Editing a minibinder against cytidylate kinase

The target is cytidylate kinase from Actinomycetota: MLITLSGLPGSGTSTVARTVASRLELPHVDGGTVFRALASERGLSLAEFAELAEEDDRIDRALDERLVARAHEGDVVLESRLAGWLATRAGLRALRVWIDCDERERAGRVGGRDGHDVEEALAANRTREASERTRYLTYYDIDLADRSAYDLVVDSTARGPDDLVDEIVAAAQSSVTDAS

The starting binder has 68 residues: GIAELLREASRLMQELYQKGKKNLGASYIVHDIFQEDYREVGGDEEAKKRLREEIEEFIEYLKRRLAQ

In silico complex, binder last:
Amino acid sequence: MLITLSGLPGSGTSTVARTVASRLELPHVDGGTVFRALASERGLSLAEFAELAEEDDRIDRALDERLVARAHEGDVVLESRLAGWLATRAGLRALRVWIDCDERERAGRVGGRDGHDVEEALAANRTREASERTRYLTYYDIDLADRSAYDLVVDSTARGPDDLVDEIVAAAQSSVTDAS
Amino acid sequence: GIAELLREASRLMQELYQKGKKNLGASYIVHDIFQEDYREVGGDEEAKKRLREEIEEFIEYLKRRLAQ
């Protein structure tokens, strides 16, 4: 069973992914853990690894290659912004989930926790997300705004994490039943 | 503390975005990795110290990028 979870910062993706993995008794693998492993394997700090990645596009792709390799093994919840798209391009059977959340709610969750003005956080998030969207298009020809790649889009704006987890788990179990 | 360092890193990332500098790896570290690490450290003071030091090193890296 392969499940991918993706969402923009402040959408609750990590909480949902961890809980889904626990409920289904699957490992949870996130891109951050893989990224740290790649840096550690090279004996580099994250700062040194980021500097290397500026100079060499192969470093950026090493994360995605490691995520795709893990996806091929199956029986995992993969949490990464690109995981759903990478599984699709690899021709893998997966439940691909996008966690949507209103831009202002996401900014409030980030800004409120850090004490930021919500309007300042919103402006910062808009700039960052536009830049990241452009870079994913440039590197991979992937448009993160295109939700049509996902099997399930859920919204965390007004729904708690347990409600989202229930829906995702039900979809995953229904997919296994259909495959038998 | 760590929250203030994360806000500083985020501001520096915003400057990198505005200057059009390549930042995909740096963005992932600041906005995904450090945020998750901060959530996970809880009350573990040794883990907090290590994370703080790591973020401080990364902030110095971001400042060097902006000066170039």

The binder's three helices meet a mostly helical site. Helix 1 lies near the target's D114, H116 and T127. Helix 2 faces the target's nonpolar G32, F35 and L46, along with its R18, R36 and R128. Helix 3 runs beside the target's S45, A47, E51 and E54. All structures and binding changes here are computed, not measured in the lab.

Each mutant is compared with the parent sequence, the best design so far, and its edits are carried forward only if it improves on that parent.

Does the R7K, E36D mutant weaken or strengthen the predicted association? It does neither. In helix 1, lysine loses R7's hydrogen bond to the target's D114 backbone and its contact with H116. In helix 2, the shorter aspartate loses the salt bridge to the target's R18. These contacts seem dispensable, though a new hydrogen bond from binder N23 to the target's A50 backbone may compensate.

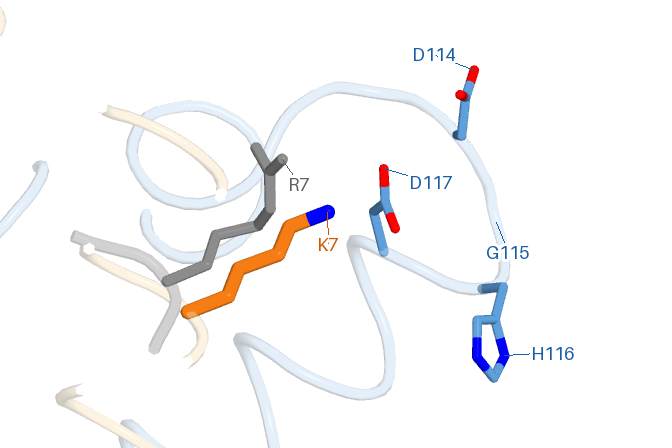
R7K near the target's D114 and H116, with the old side chain gray, the new one orange and target residues blue. Dashes in these pictures mark polar contacts in a single prediction; the description keeps to bonds found in a majority of the models.

Is predicted binding preserved, improved or reduced following K21R, I33P and R39Q? Reduced. In helix 2, I33 lay against the target's G32, F35 and R36, whereas proline keeps only G32. The binder shifts, and its Y28 loses hydrogen bonds to the target's G31 and G32 backbone. R21 and Q39 only graze the target. Proline's tendency to distort helices makes it a suspect, but it is not tested alone.

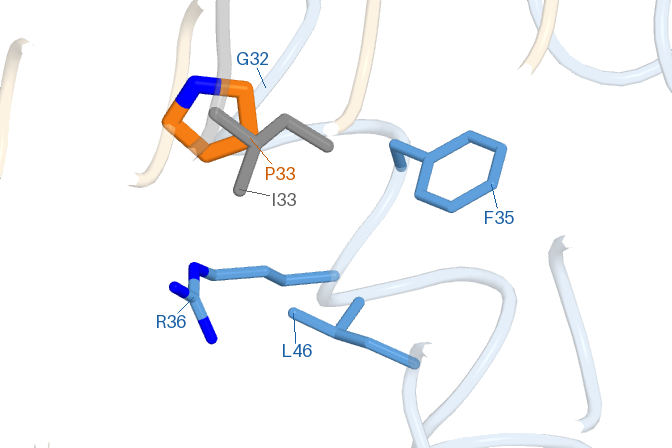
I33P with the target's G32, F35, R36 and L46.

Would the binder be expected to bind better or worse after R39I and E40L? Worse. Isoleucine removes a positive charge near the target's R113, but leucine gives up E40's salt bridge to the target's R18, and binder E36 loses its own as well. Nonpolar side chains probably suit this arginine-rich edge poorly.

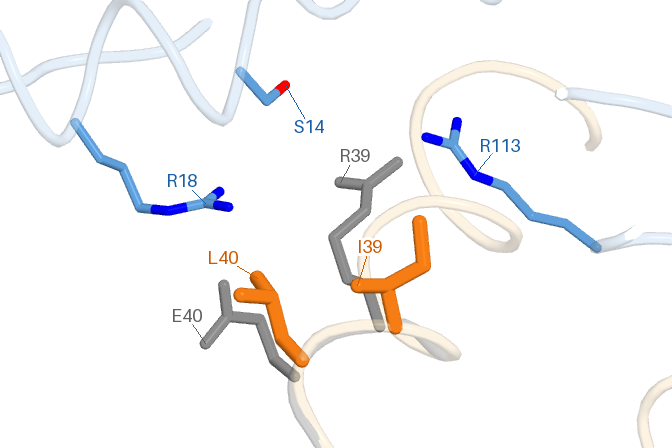
R39I and E40L with the target's S14, R18 and R113.

Is R39H tolerated without loss of predicted affinity? Yes, with affinity about unchanged. Histidine replaces a like-charge encounter with the target's R113 by a hydrogen bond. Meanwhile, binder E36 loses the target's R18 and approaches its acidic D30 and E79, which may cancel any benefit.

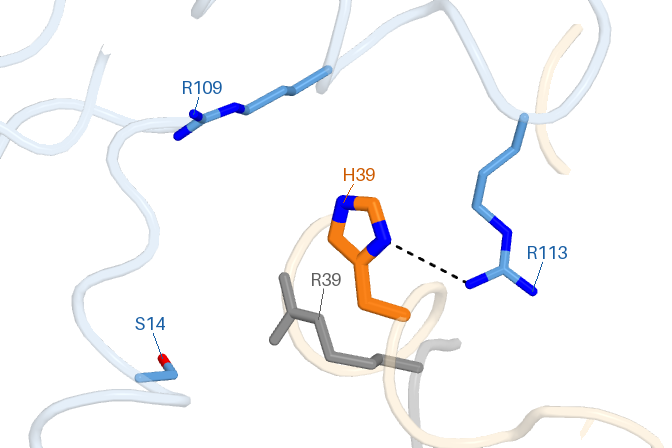
R39H with the target's S14, R109 and R113.

Might R64F make this a weaker binder in the model? Yes, far weaker. R64, in helix 3, forms a salt bridge with the target's E51, which phenylalanine cannot do. That pairing may matter greatly, but the mutant cannot be placed reliably on the target, so its contacts are unknown.

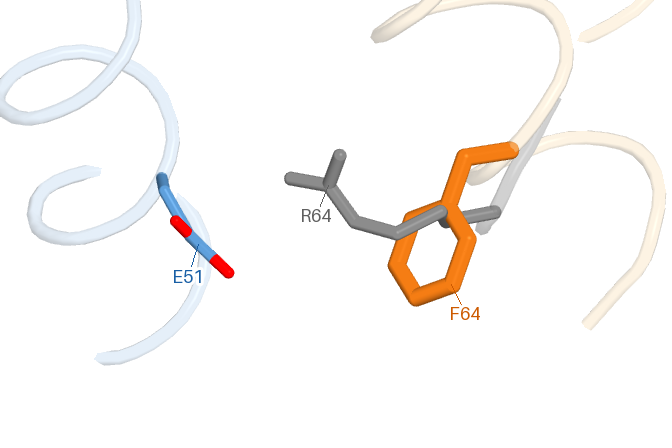
R64F with the target's E51.

In which direction do R7S, Y38I and E57D push predicted binding? Sharply downward. In the parent, R7 reaches the target's D114 and H116, Y38 brushes its R113, and E57 hydrogen-bonds to its S45 beside A47. Shorter side chains could miss these partners, but no dependable binding arrangement emerges to show which edit is responsible.

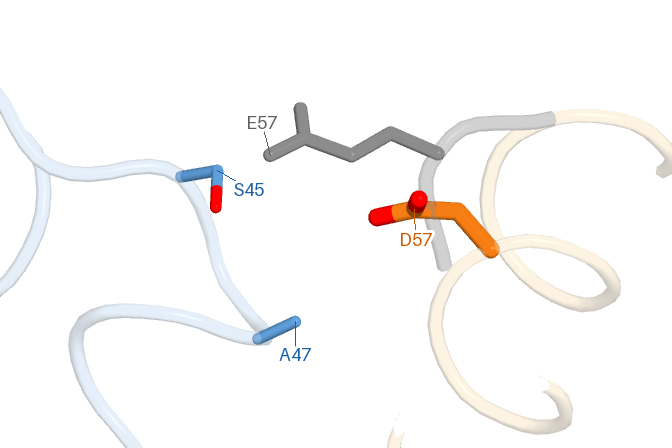
E57D with the target's S45 and A47.

Do K22F and L24I weaken or strengthen the modelled association? Neither. In the loop after helix 1, phenylalanine trades K22's polar contacts with the target's A53, D57 and Y139 for contact with its S131. Isoleucine stays against the target's R135, exchanging Y139 for D60 and E132. The loop appears able to settle in several ways.

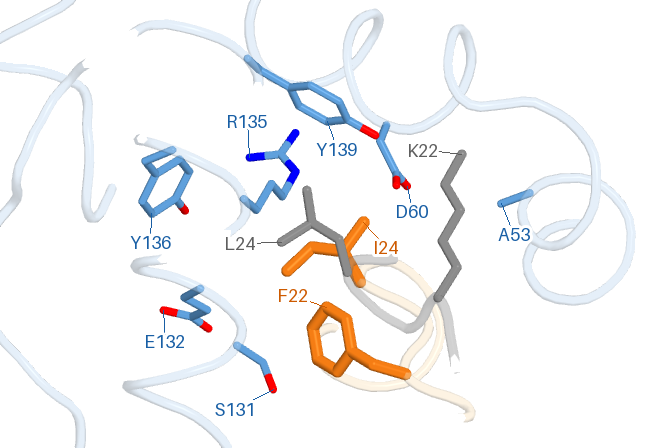
K22F and L24I with the target's A53, S131, R135 and Y139.

Is computed binding preserved, improved or reduced following F58L and R65K? Improved. In helix 3, F58 touched the target's L46, A47 and A50, while the smaller leucine touches only A47. Lysine retains R65's salt bridge to the target's E54. The contacts do not explain the gain. Both edits enter the parent sequence.

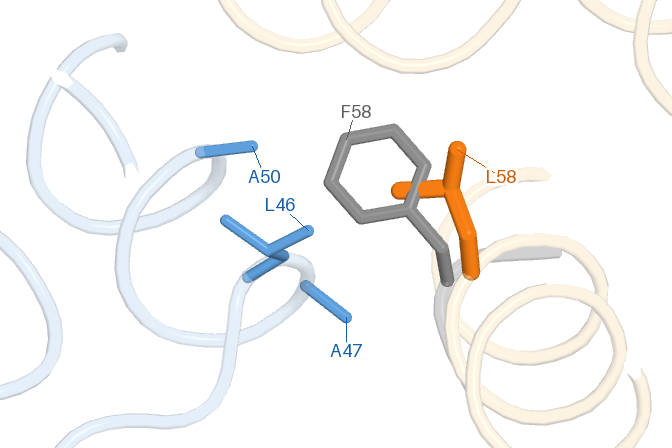
F58L with the target's L46, A47 and A50.

Should the binder, by prediction, bind better or worse after L24S? Neither; it should be similar. Leucine's contact with the target's R135 disappears, while the backbone of binder residues 24 to 26 gains hydrogen bonds to the target's E54. These may make up for the lost nonpolar surface.

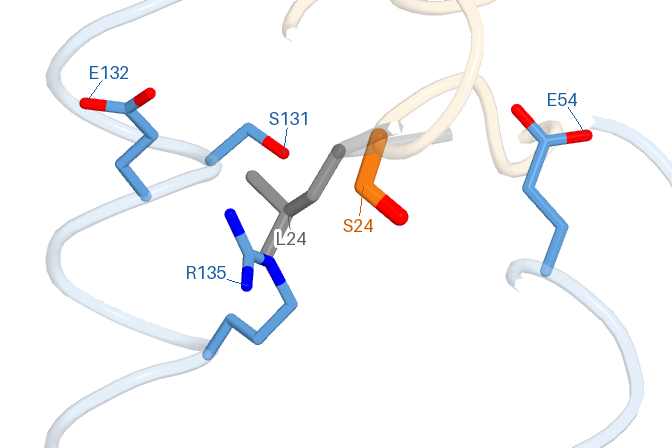
L24S with the target's E54 and R135.

Is Y28E tolerated without loss of predicted affinity? Yes, and affinity improves greatly. Near the start of helix 2, tyrosine lay against the target's G31, G32 and F35. Glutamate instead forms a salt bridge with the target's R128. The binder shifts, bringing its A26 against the target's F35 and A50. Both the charge pairing and the room freed by removing the ring plausibly help. Y28E joins the parent sequence.

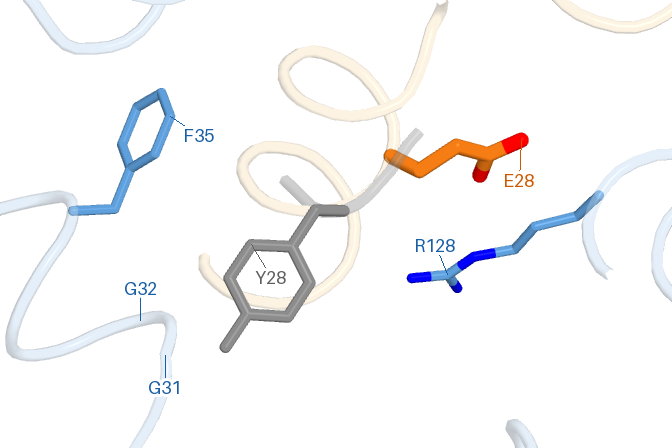
Y28E with the target's G31, G32, F35 and R128.

Do K22P, E28Y and F34L make for a weaker binder in the model? Yes, a much weaker one. Tyrosine returns to the target's G31, G32 and F35, the salt bridge to its R128 vanishes, and the binder shifts again. L34 only skims the target's L46, where F34 rested, and P22 adds little contact. The result fits a preference for glutamate at 28, though the other edits may contribute.

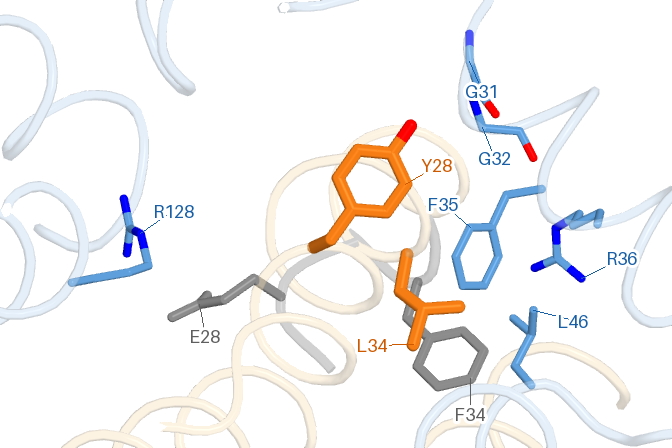
E28Y and F34L with the target's F35, L46 and R128.

Which way do G25V, A26K and I33L push computed binding? Far downward. V25 makes only glancing contact. Lysine, replacing the small A26, extends to the target's L63 and pairs with its D60, but also nears its positive R135. L33 loses I33's contacts with the target's F35 and L46. Crowding at the start of helix 2 could be the cost, although these edits cannot be separated.

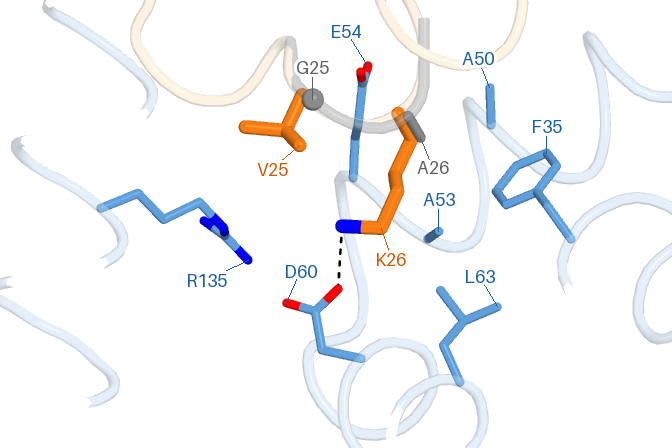
G25V and A26K with the target's F35, E54, D60 and R135.

Does I33E weaken or strengthen the predicted association? It does neither. Glutamate gives up the target's F35 and L46 and approaches its acidic D30, but forms a salt bridge with its R36. Position 33 borders both nonpolar and charged surface, and apparently can use either.

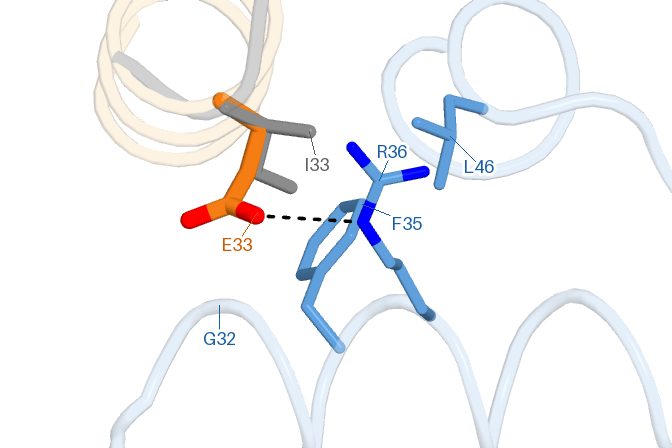
I33E with the target's G32, F35, R36 and L46.

Is modelled binding preserved, improved or reduced following Y17R, Q35A and K65A? Reduced. In helix 1, Y17's ring lay along the target's T127, R128 and S131, where arginine finds no lasting contact. The alanines remove Q35's faint touch on the target's V110 and K65's salt bridge to its E54. The lost ring and lost charge pair are both plausible causes.

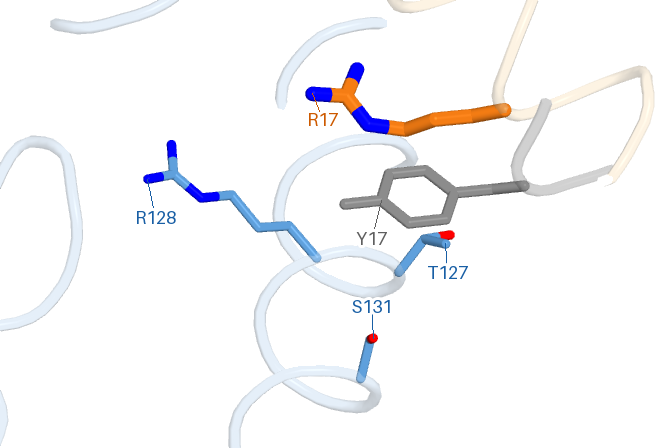
Y17R with the target's T127, R128 and S131.

Would binding be predicted to be better or worse after E36W, E57Y and Y61H? Worse. Tryptophan touches the target's R18 but cannot pair with its charge. In helix 3, Y57 exchanges a hydrogen bond to the target's S45 for one to its E51. H61 keeps Y61's hydrogen bond to the target's E54 but no longer lies against it. The new contacts seem not to repay the losses.

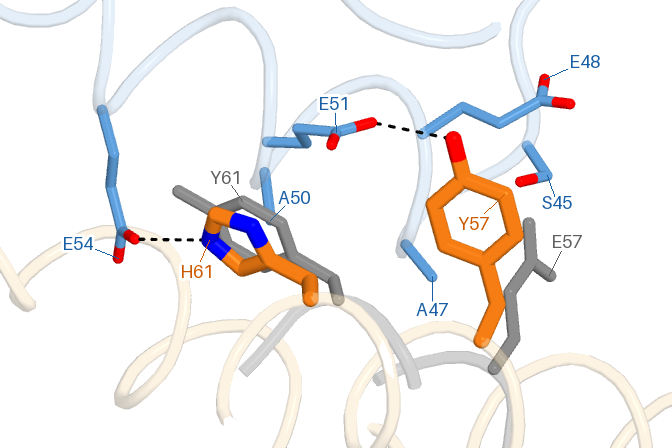
E57Y and Y61H with the target's S45, A47, E51 and E54.

Are E15Q, A26G and I29M tolerated without loss of computed affinity? Yes, and affinity even improves. Position 15 has no lasting target contact before or after. Glycine sheds A26's contacts with the target's F35 and A50 but keeps the backbone hydrogen bond to its E54. Methionine reaches the target's G31 as well as F35, which I29 already touched. A flexible side chain beside a tiny one may fit better here, though no edit earns the credit alone. All three enter the parent sequence.

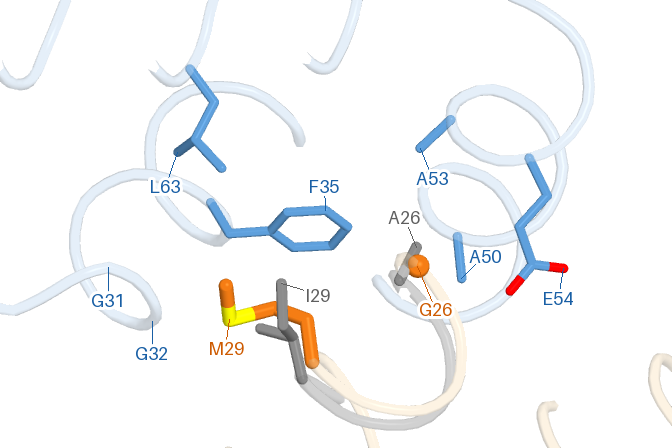
A26G and I29M with the target's G31, F35, A50 and E54.

Might L58F make this a weaker binder by prediction? Not weaker, just equivalent. Both side chains only brush the target's A47, so position 58 seems permissive in this parent, and leucine stays.

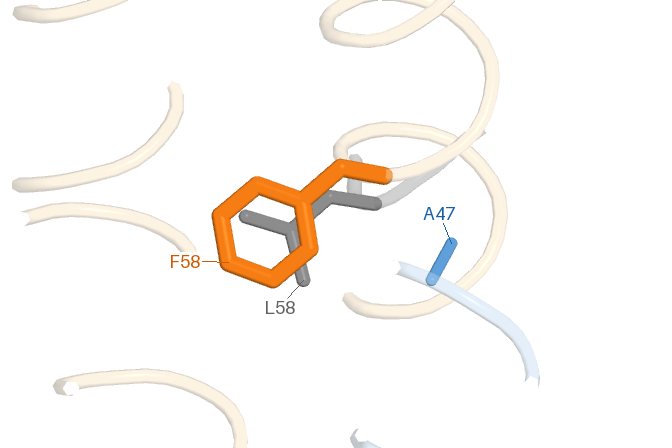
L58F with the target's A47.

The best design carries E15Q, A26G, Y28E, I29M, F58L and R65K. It has a confidently modelled interface and is predicted to bind far better than the start: GIAELLREASRLMQQLYQKGKKNLGGSEMVHDIFQEDYREVGGDEEAKKRLREEIEELIEYLKRKLAQ

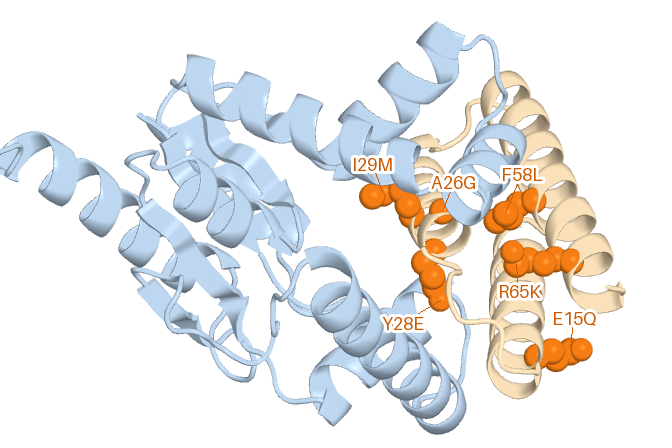
The final complex, with the target pale blue, the binder pale orange and side chains that differ from the start as orange spheres.

The predictions favor, most clearly, glutamate over tyrosine at binder position 28, facing the target's R128, which binder D32 also pairs with. They favor a small residue at 26, with its backbone bonded to the target's E54, and nonpolar M29, V30 and F34 over the target's F35 and L46 patch. Position 33 accepts isoleucine or glutamate. Along helix 3, they favor positive side chains at 64 and 65 for the target's E51 and E54, with phenylalanine at 64 very costly. Binder Y17, E57 and Y61 look worth keeping, although they were changed only in groups.

The same caveat applies to the other changes the predictions discourage: proline at 33, larger residues at 25 and 26, and nonpolar residues at 39 and 40 beside the target's arginines. Binder positions 24 and 58 appear more forgiving.